# Minibinder design against UPF0235 protein F6A13_01600

The target was UPF0235 protein F6A13_01600 from Acidithiobacillus, possibly a single domain of it. The site was a largely helical surface, rich in alanine and bordered by polar and charged residues.

Target sequence: MTSSETRPPYLRADGDDLYVRVHVQPGAKIDAIGGCHGDALKIRLRARPVDGAANTALSALLCATLRLKRQQITLVQGESARDKVLRISAAPTHVQTQLRKYAESAHSPALDREDR

Starting 77-residue minibinder: SNLEKEARKIIKEVEAEAKKKGKSPKDTKIVVEFIKAVGEGRELPQEKLIEYSITAMFMAESMGPVGQRLLDFLFDN

Modelled complex:
């Protein structure tokens, strides 16, 4: 197994910042982070896809699970799309490790079955 | 501790504003528990931490300056 410290498809480091590709599934039955959808980290949110509710829930979930401050997270692409790019500024070193663990987890069995 | 004292102050503000705005008592209890956990330095299980964080951010959106102080306490200090 190769050391993958350099290039997971959902994650790119740029100085002290991390850029994270996420695929958001709004209107889900639970709020969870785990697994991948293509090249993006999969995030399920109960929030509906209206009035920025999914973006609010996404920010909250990431702050909670990665122990980040709200100011550290910027939505840089995909404001009204399911596929989003986030910038995490001044990311502590644990963030990359934790994101890789989430990407490797087998999550969302019901929704994943429908995705084939 | 100073964090616990700040938490008690924020709890009073949140409870008063949530009652004034007719927010769900269930959601208010969730946010209060989150404030207490943060103030006491308690770790929450991940599922609760996610639920509580989302509930707090949505509640704060309708609470004006009290909402801003709540989010600063929970996420930005």
């Amino acid at each position: 197994m190769t050391s993958s410290e350099t290039r997971p498809p959902y994650l790119r480091a740029d100085g002290d910042d991390l850029y994270v590709r996420v695929h958001v599934q709004p209107g889900a039955k639970i709020d969870a982070i785990g697994g991948c959808h293509g090249d993006a980290l999969k995030i399920r949110l109960r929030a509906r896809p209206v009035d920025g509710a999914a973006n609010t829930a996404l920010s909250a979930l990431l702050c909670a699970t990665l122990r980040l401050k709200r100011q550290q997270i910027t939505l840089v692409q995909g404001e009204s799309a399911r596929d989003k790019v986030l910038r995490i500024s001044a990311a502590p070193t644990h963030v990359q490790t934790q994101l890789r663990k989430y990407a490797e987890s087998a999550h969302s069995p019901a929704l994943d079955r429908e995705d084939r | 501790s100073n964090l616990e004292k700040e938490a008690r102050k924020i709890i009073k503000e949140v409870e008063a504003e949530a009652k004034k705005k007719g927010k769900s008592p269930k959601d208010t209890k969730i946010v209060v528990e989150f404030i207490k956990a943060v103030g006491e330095g308690r770790e929450l299980p991940q599922e609760k931490l996610i639920e509580y964080s989302i509930t707090a951010m949505f509640m704060a959106e309708s609470m004006g300056p009290v909402g801003q102080r709540l989010l600063d306490f929970l996420f930005d200090n």

All structures and binding effects came from computational prediction, and none was measured. Initially, binder helix 3 lay along the target helix bearing T56, A60 and A64, while binder helix 4 and the loop after it met target R70. Each candidate was made from, and compared with, the best design up to that point, called the working design.

## 1. I54→Y

The I54→Y candidate looked like a worse binder than the working design in the prediction. I54, on binder helix 3, had rested against target D31, A57 and A60, and the tyrosine version could not be placed reliably. The ring may have been too large for such a close fit.

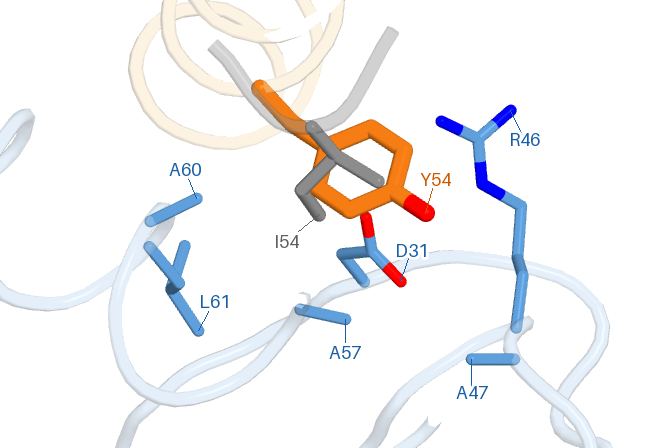
I54→Y near target D31, A57 and A60, with the old side chain gray, the new one orange and target residues blue. Throughout, dashed lines are the polar contacts of just the one model drawn; the text counts only contacts that most of the models share.

## 2. M57→I

In the modelled complex, the M57→I candidate bound far less favorably. Binder M57 had reached from helix 3 to target S59, A60 and R70, whereas isoleucine left the binding mode uncertain. A shorter, β-branched side chain probably could not span the same surface.

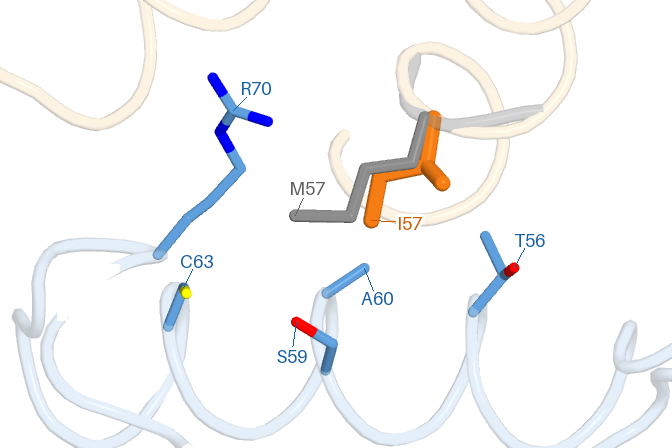
M57→I laid onto the earlier pose, beside target S59, A60 and R70.

## 3. E61→L

Checked in silico, E61→L looked like a downgrade. Binder E61, on helix 3, had hydrogen-bonded to target T56. Leucine cannot accept a bond from that hydroxyl, which may be why no dependable complex emerged.

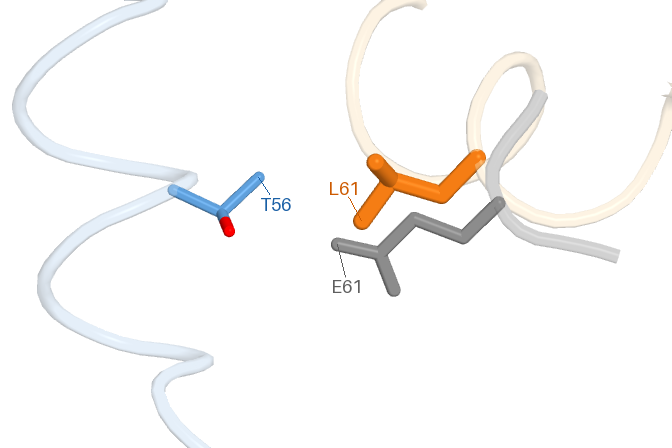
E61→L beside target T56.

## 4. F58→M

After F58→M, the binder was predicted to bind tighter, and the mutation was kept. Both side chains reached from helix 3 to target A53 and T56, so the contacts alone did not explain the gain. Flexible methionine may have settled against these small residues more easily than a rigid ring.

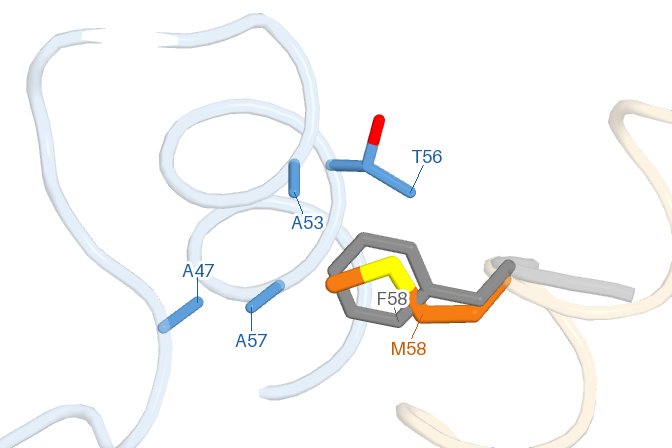
F58→M with target A53, T56 and A57.

## 5. L3→K and Q68→E

Together, L3→K and Q68→E greatly enhanced predicted affinity, and both were carried forward. On binder helix 4, Q68 had only grazed target R70, while E68 formed a salt bridge with it. Binder position 3, on helix 1, had no lasting target contact in either form. The new charge pair was the likelier cause, though neither mutation was tested alone.

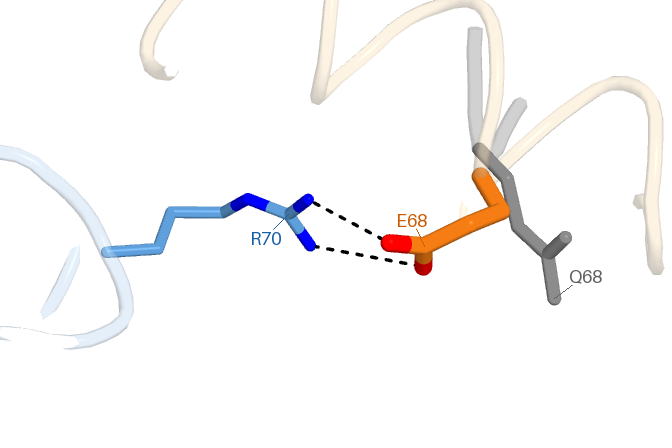
Q68→E beside target R70.

## 6. F75→M and D76→A

The candidate with F75→M and D76→A looked like a far worse binder in the prediction, with no trustworthy placement. Binder F75, on helix 4, had lain against target C63 and R70. D76, in the following loop, had held that arginine through a salt bridge and a hydrogen bond to its backbone. Alanine's side chain can do neither, a plausible cost that could not be separated from the loss of the ring.

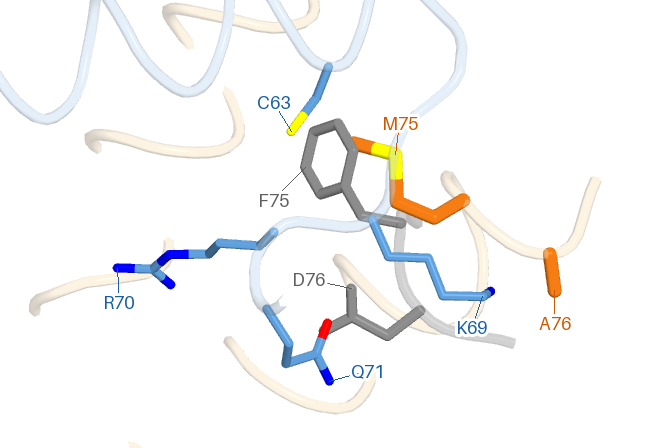
F75→M and D76→A near target C63, K69 and R70.

## 7. Q46→N and L49→V

With Q46→N and L49→V, modelled binding was much less favorable. On binder helix 3, Q46 had brushed target T65 and Y102, and L49 had covered target A64. The candidate found no clear position on the target. Both replacements are shorter and less inclined to form helices, so either reach or helix stability may have suffered.

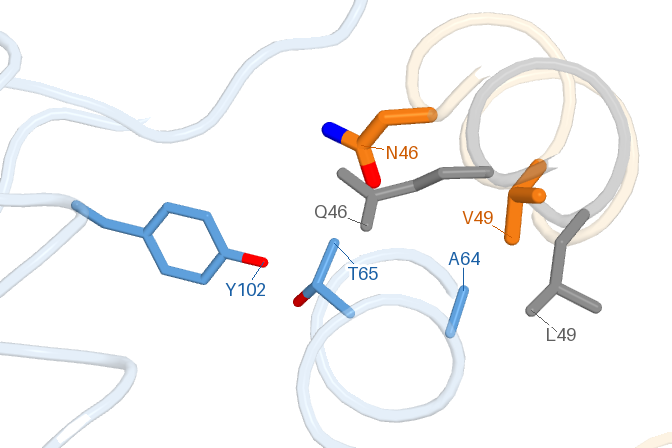
Q46→N and L49→V with target A64, T65 and Y102.

## 8. S24→D and S53→A

In silico, S24→D with S53→A looked like an upgrade, and both joined the working design. Binder loop position 24 made no regular target contact before or after. Binder position 53, on helix 3, stayed against target A60, and nearby M57 gained a contact with target T56. Alanine favors helices and avoids burying a hydroxyl against a methyl group, which may explain the gain, although its effect was not isolated.

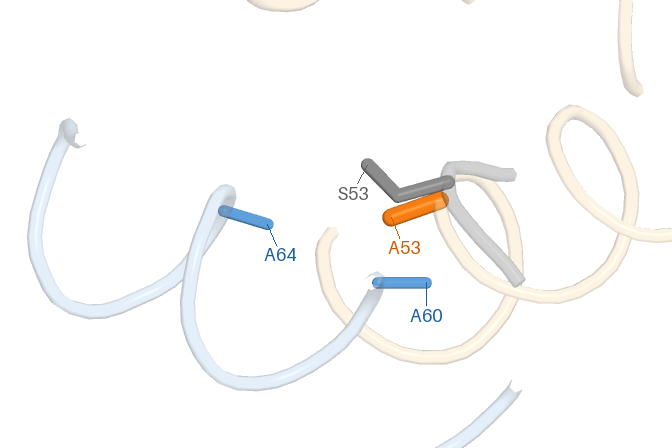
S53→A facing target A60 and A64.

## 9. L49→K and F75→R

After L49→K and F75→R, the binder was expected to bind far more loosely. Binder L49 had contacted target A64 and F75 target C63, but the new arrangement was unresolved. Both mutations put positive charge at nonpolar contacts, and target K69 and R70 may also have repelled the arginine.

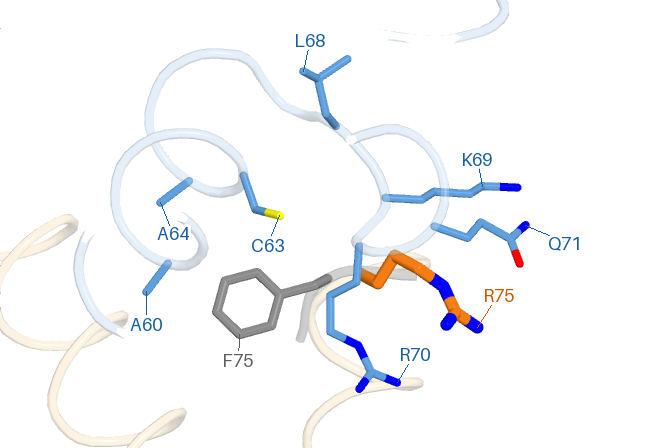
F75→R laid onto the earlier pose, near target C63, K69 and R70.

## 10. T55→E

The T55→E mutation sharply reduced computed affinity. Neither residue at this helix 3 position kept contact with the target. Elsewhere, binder Q46 gained contact with target T65, while binder D76 lost its packing against target R70 and its hydrogen bond to that backbone. The effect was presumably indirect, perhaps a shift in how the binder's helices sat together.

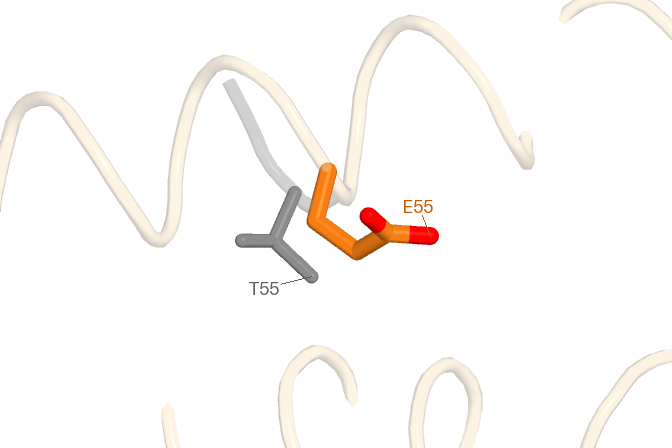
T55→E, with no target residue close enough to be drawn.

## 11. Q46→L and F75→E

The candidate with Q46→L and F75→E looked neither better nor worse in the prediction, and was not adopted. Binder L46 lost glutamine's hydrogen bond to target Y102 and only skimmed that residue and T65. Binder E75 left target C63 for K69 and R70, forming a salt bridge and a backbone hydrogen bond with the arginine.

Binder D76 gave up its own packing and backbone bond there but gained a salt bridge to target K69, and binder A53 lost contact with target A60. The gains and losses apparently cancelled.

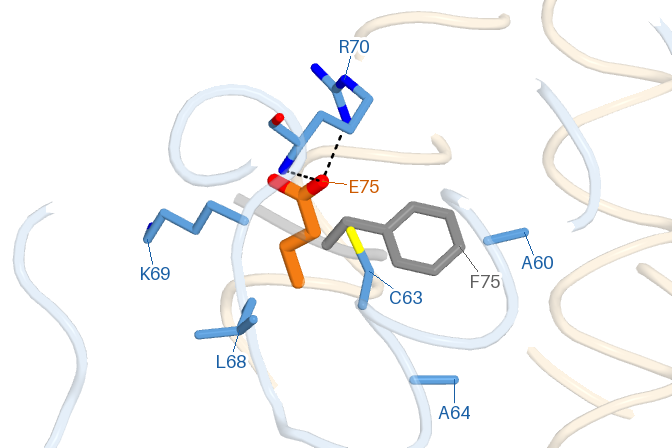
F75→E with target C63, K69 and R70.

## 12. L49→H and E68→R

In the modelled complex, the candidate with L49→H and E68→R bound less favorably. Histidine preserved the contact with target A64, and binder Q46 picked up target T65. The salt bridge from binder position 68 to target R70 vanished, and the new arginine found no stable partner on the target. Charge reversal was the more evident explanation, though histidine may have contributed.

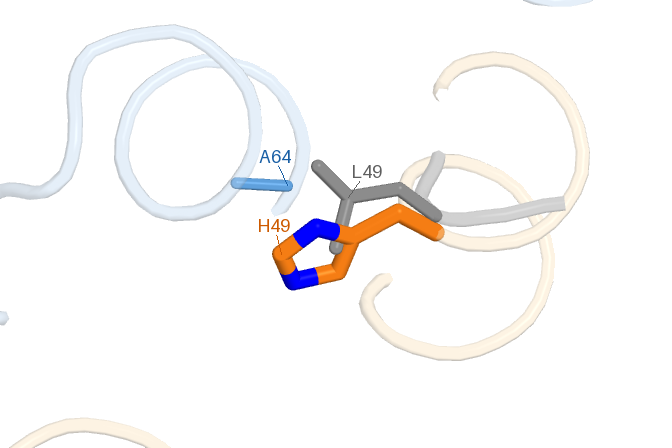
L49→H beside target A64.

## 13. Q46→W and L71→E

Checked computationally, Q46→W with L71→E looked like a major downgrade. Binder Q46 had hydrogen-bonded to target Y102, and L71, on helix 4, had leaned against target R70. No reliable complex was found, so tryptophan's bulk and the loss of leucine's nonpolar surface both remained possible causes.

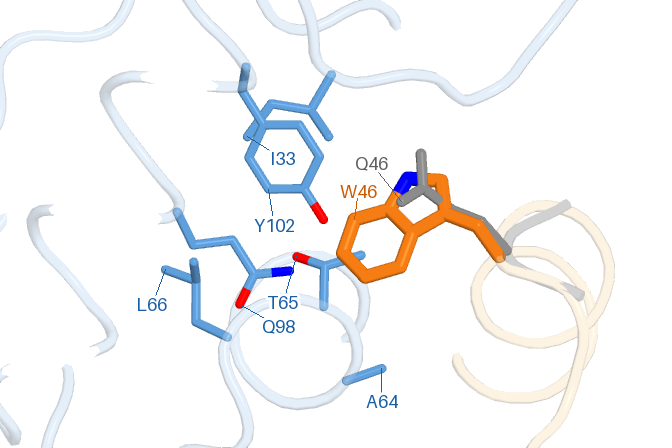
Q46→W laid onto the earlier pose, near target T65 and Y102.

## 14. M57→H and L71→Y

After M57→H and L71→Y, predicted binding was far looser and the binder's placement doubtful. Binder M57 had stretched across target T56, S59, A60 and R70, with L71 also against that arginine. Two rigid, more polar rings probably fitted this space poorly.

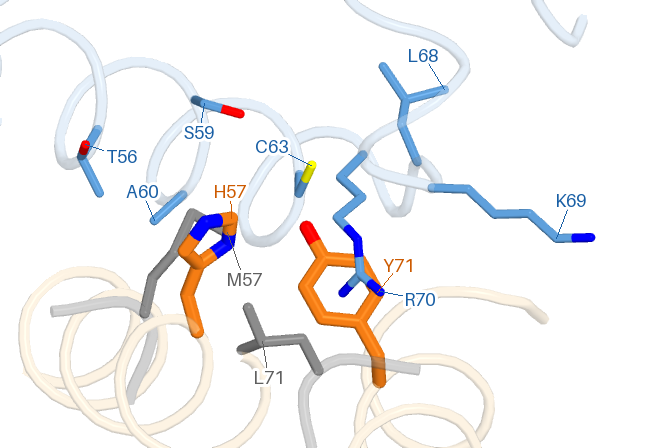
M57→H and L71→Y with target T56, S59, A60 and R70.

## 15. L71→W

The L71→W mutation greatly reduced predicted affinity. Tryptophan kept the contact with target R70 and added target C63. However, R70 lost its salt bridge with binder D72 and its backbone hydrogen bond with binder D76, and binder M58 parted from target A57. The large ring seemed to gain its contact by displacing more useful ones.

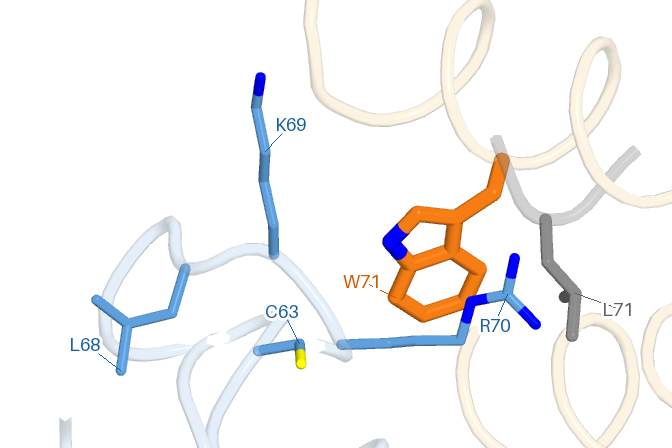
L71→W near target C63 and R70.

## 16. E61→K and F75→I

As modelled, the candidate with E61→K and F75→I looked like a much worse binder and had no convincing bound arrangement. Binder E61 had hydrogen-bonded to target T56, and F75 had covered target C63. Lysine cannot replace glutamate as an acceptor, and isoleucine has less reach than phenylalanine, so either could have contributed.

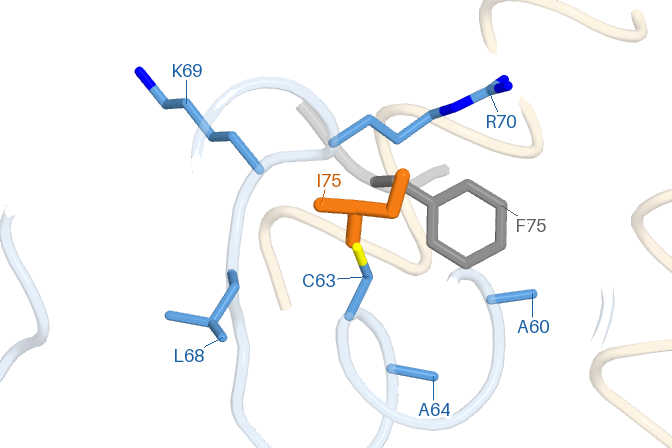
F75→I beside target C63, K69 and R70.

## 17. D76→L

In the computed complex, the D76→L candidate bound far less favorably. Binder D76 had engaged target R70 through packing, a salt bridge and a backbone hydrogen bond, whereas leucine merely grazed target K69. This single mutation suggested that the loop's carboxylate was an important anchor.

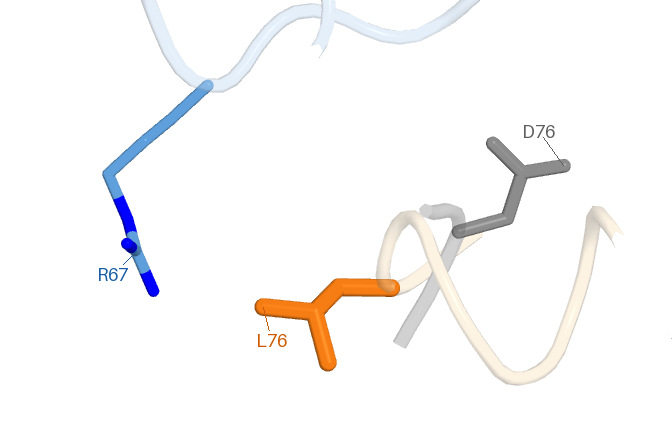
D76→L near target R67, with the old binder laid onto the new pose.

## 18. A53→I and E68→F

In silico, A53→I with E68→F looked like a severe downgrade, and the binding mode became uncertain. Binder A53 had sat against target A60, where isoleucine may have pushed the helices apart. Phenylalanine also removed the charge that had paired binder E68 with target R70.

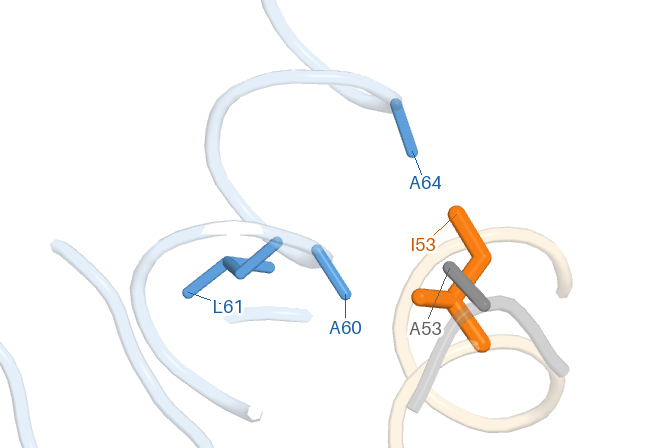
Binder A53→I facing target A60, L61 and A64.

## 19. E61→N and E68→Q

After E61→N and E68→Q, the binder was predicted to bind more loosely. The hydrogen bond from binder position 61 to target T56 and the salt bridge from position 68 to target R70 both dwindled to glancing contacts. Asparagine was probably too short for the first, and glutamine lacked the charge for the second.

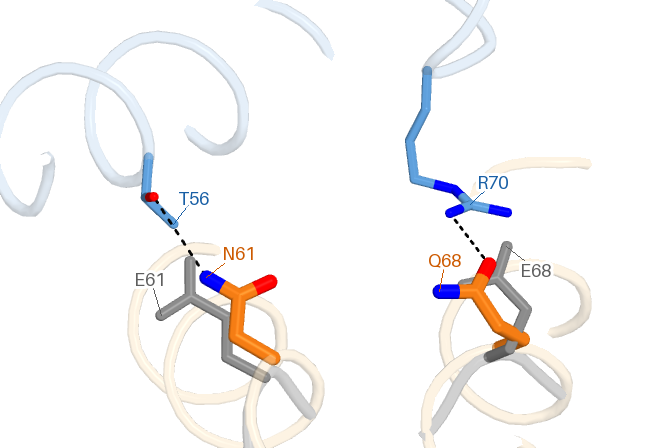
E61→N and E68→Q with target T56 and R70.

## The final design

The best design was candidate 8, carrying L3→K, S24→D, S53→A, F58→M and Q68→E. It was predicted to bind far better than the starting design, and its interface was modelled with confidence.

Final sequence: SNKEKEARKIIKEVEAEAKKKGKDPKDTKIVVEFIKAVGEGRELPQEKLIEYAITAMMMAESMGPVGERLLDFLFDN

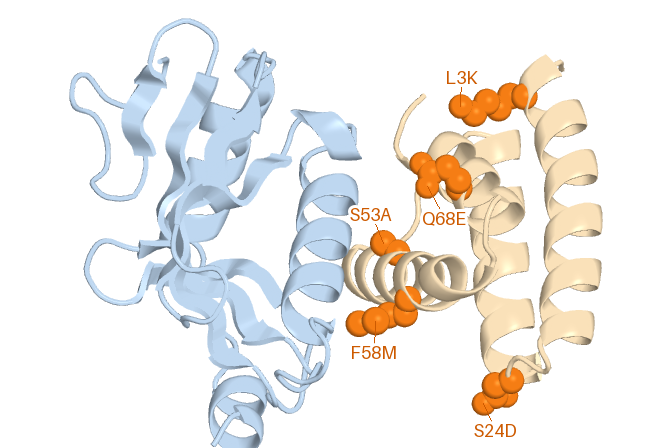
The final complex, with the target pale blue, the binder pale orange and side chains that differ from the start as orange spheres.

## What the predictions favored

Along binder helix 3, the predictions favored closely fitting aliphatic side chains: L49 against target A64, alanine at 53 and isoleucine at 54 against target A60, and flexible methionines at 57 and 58 around target T56. Binder I50 contacted target D31, L61 and T65 but was never varied. Hydrogen bonds flanked this strip, from binder E61 to target T56 and from binder Q46 to target Y102, although the latter was dispensable alongside F75→E.

Around target R70, they favored acids at binder positions 68, 72 and 76, with leucine at 71. The case for D72 rested on its contacts, since it was never mutated. Binder position 75 could offer phenylalanine to target C63 or, in one paired change, glutamate to target R70.

The predictions argued against large rings at binder positions 54 and 71, isoleucine at 57, removing the acid at 61 or 76, and glutamate at 55, even though that position lay outside the interface. Paired mutations also cautioned, less directly, against bulk at 53, losing the acid at 68, and placing positive charge near target R70.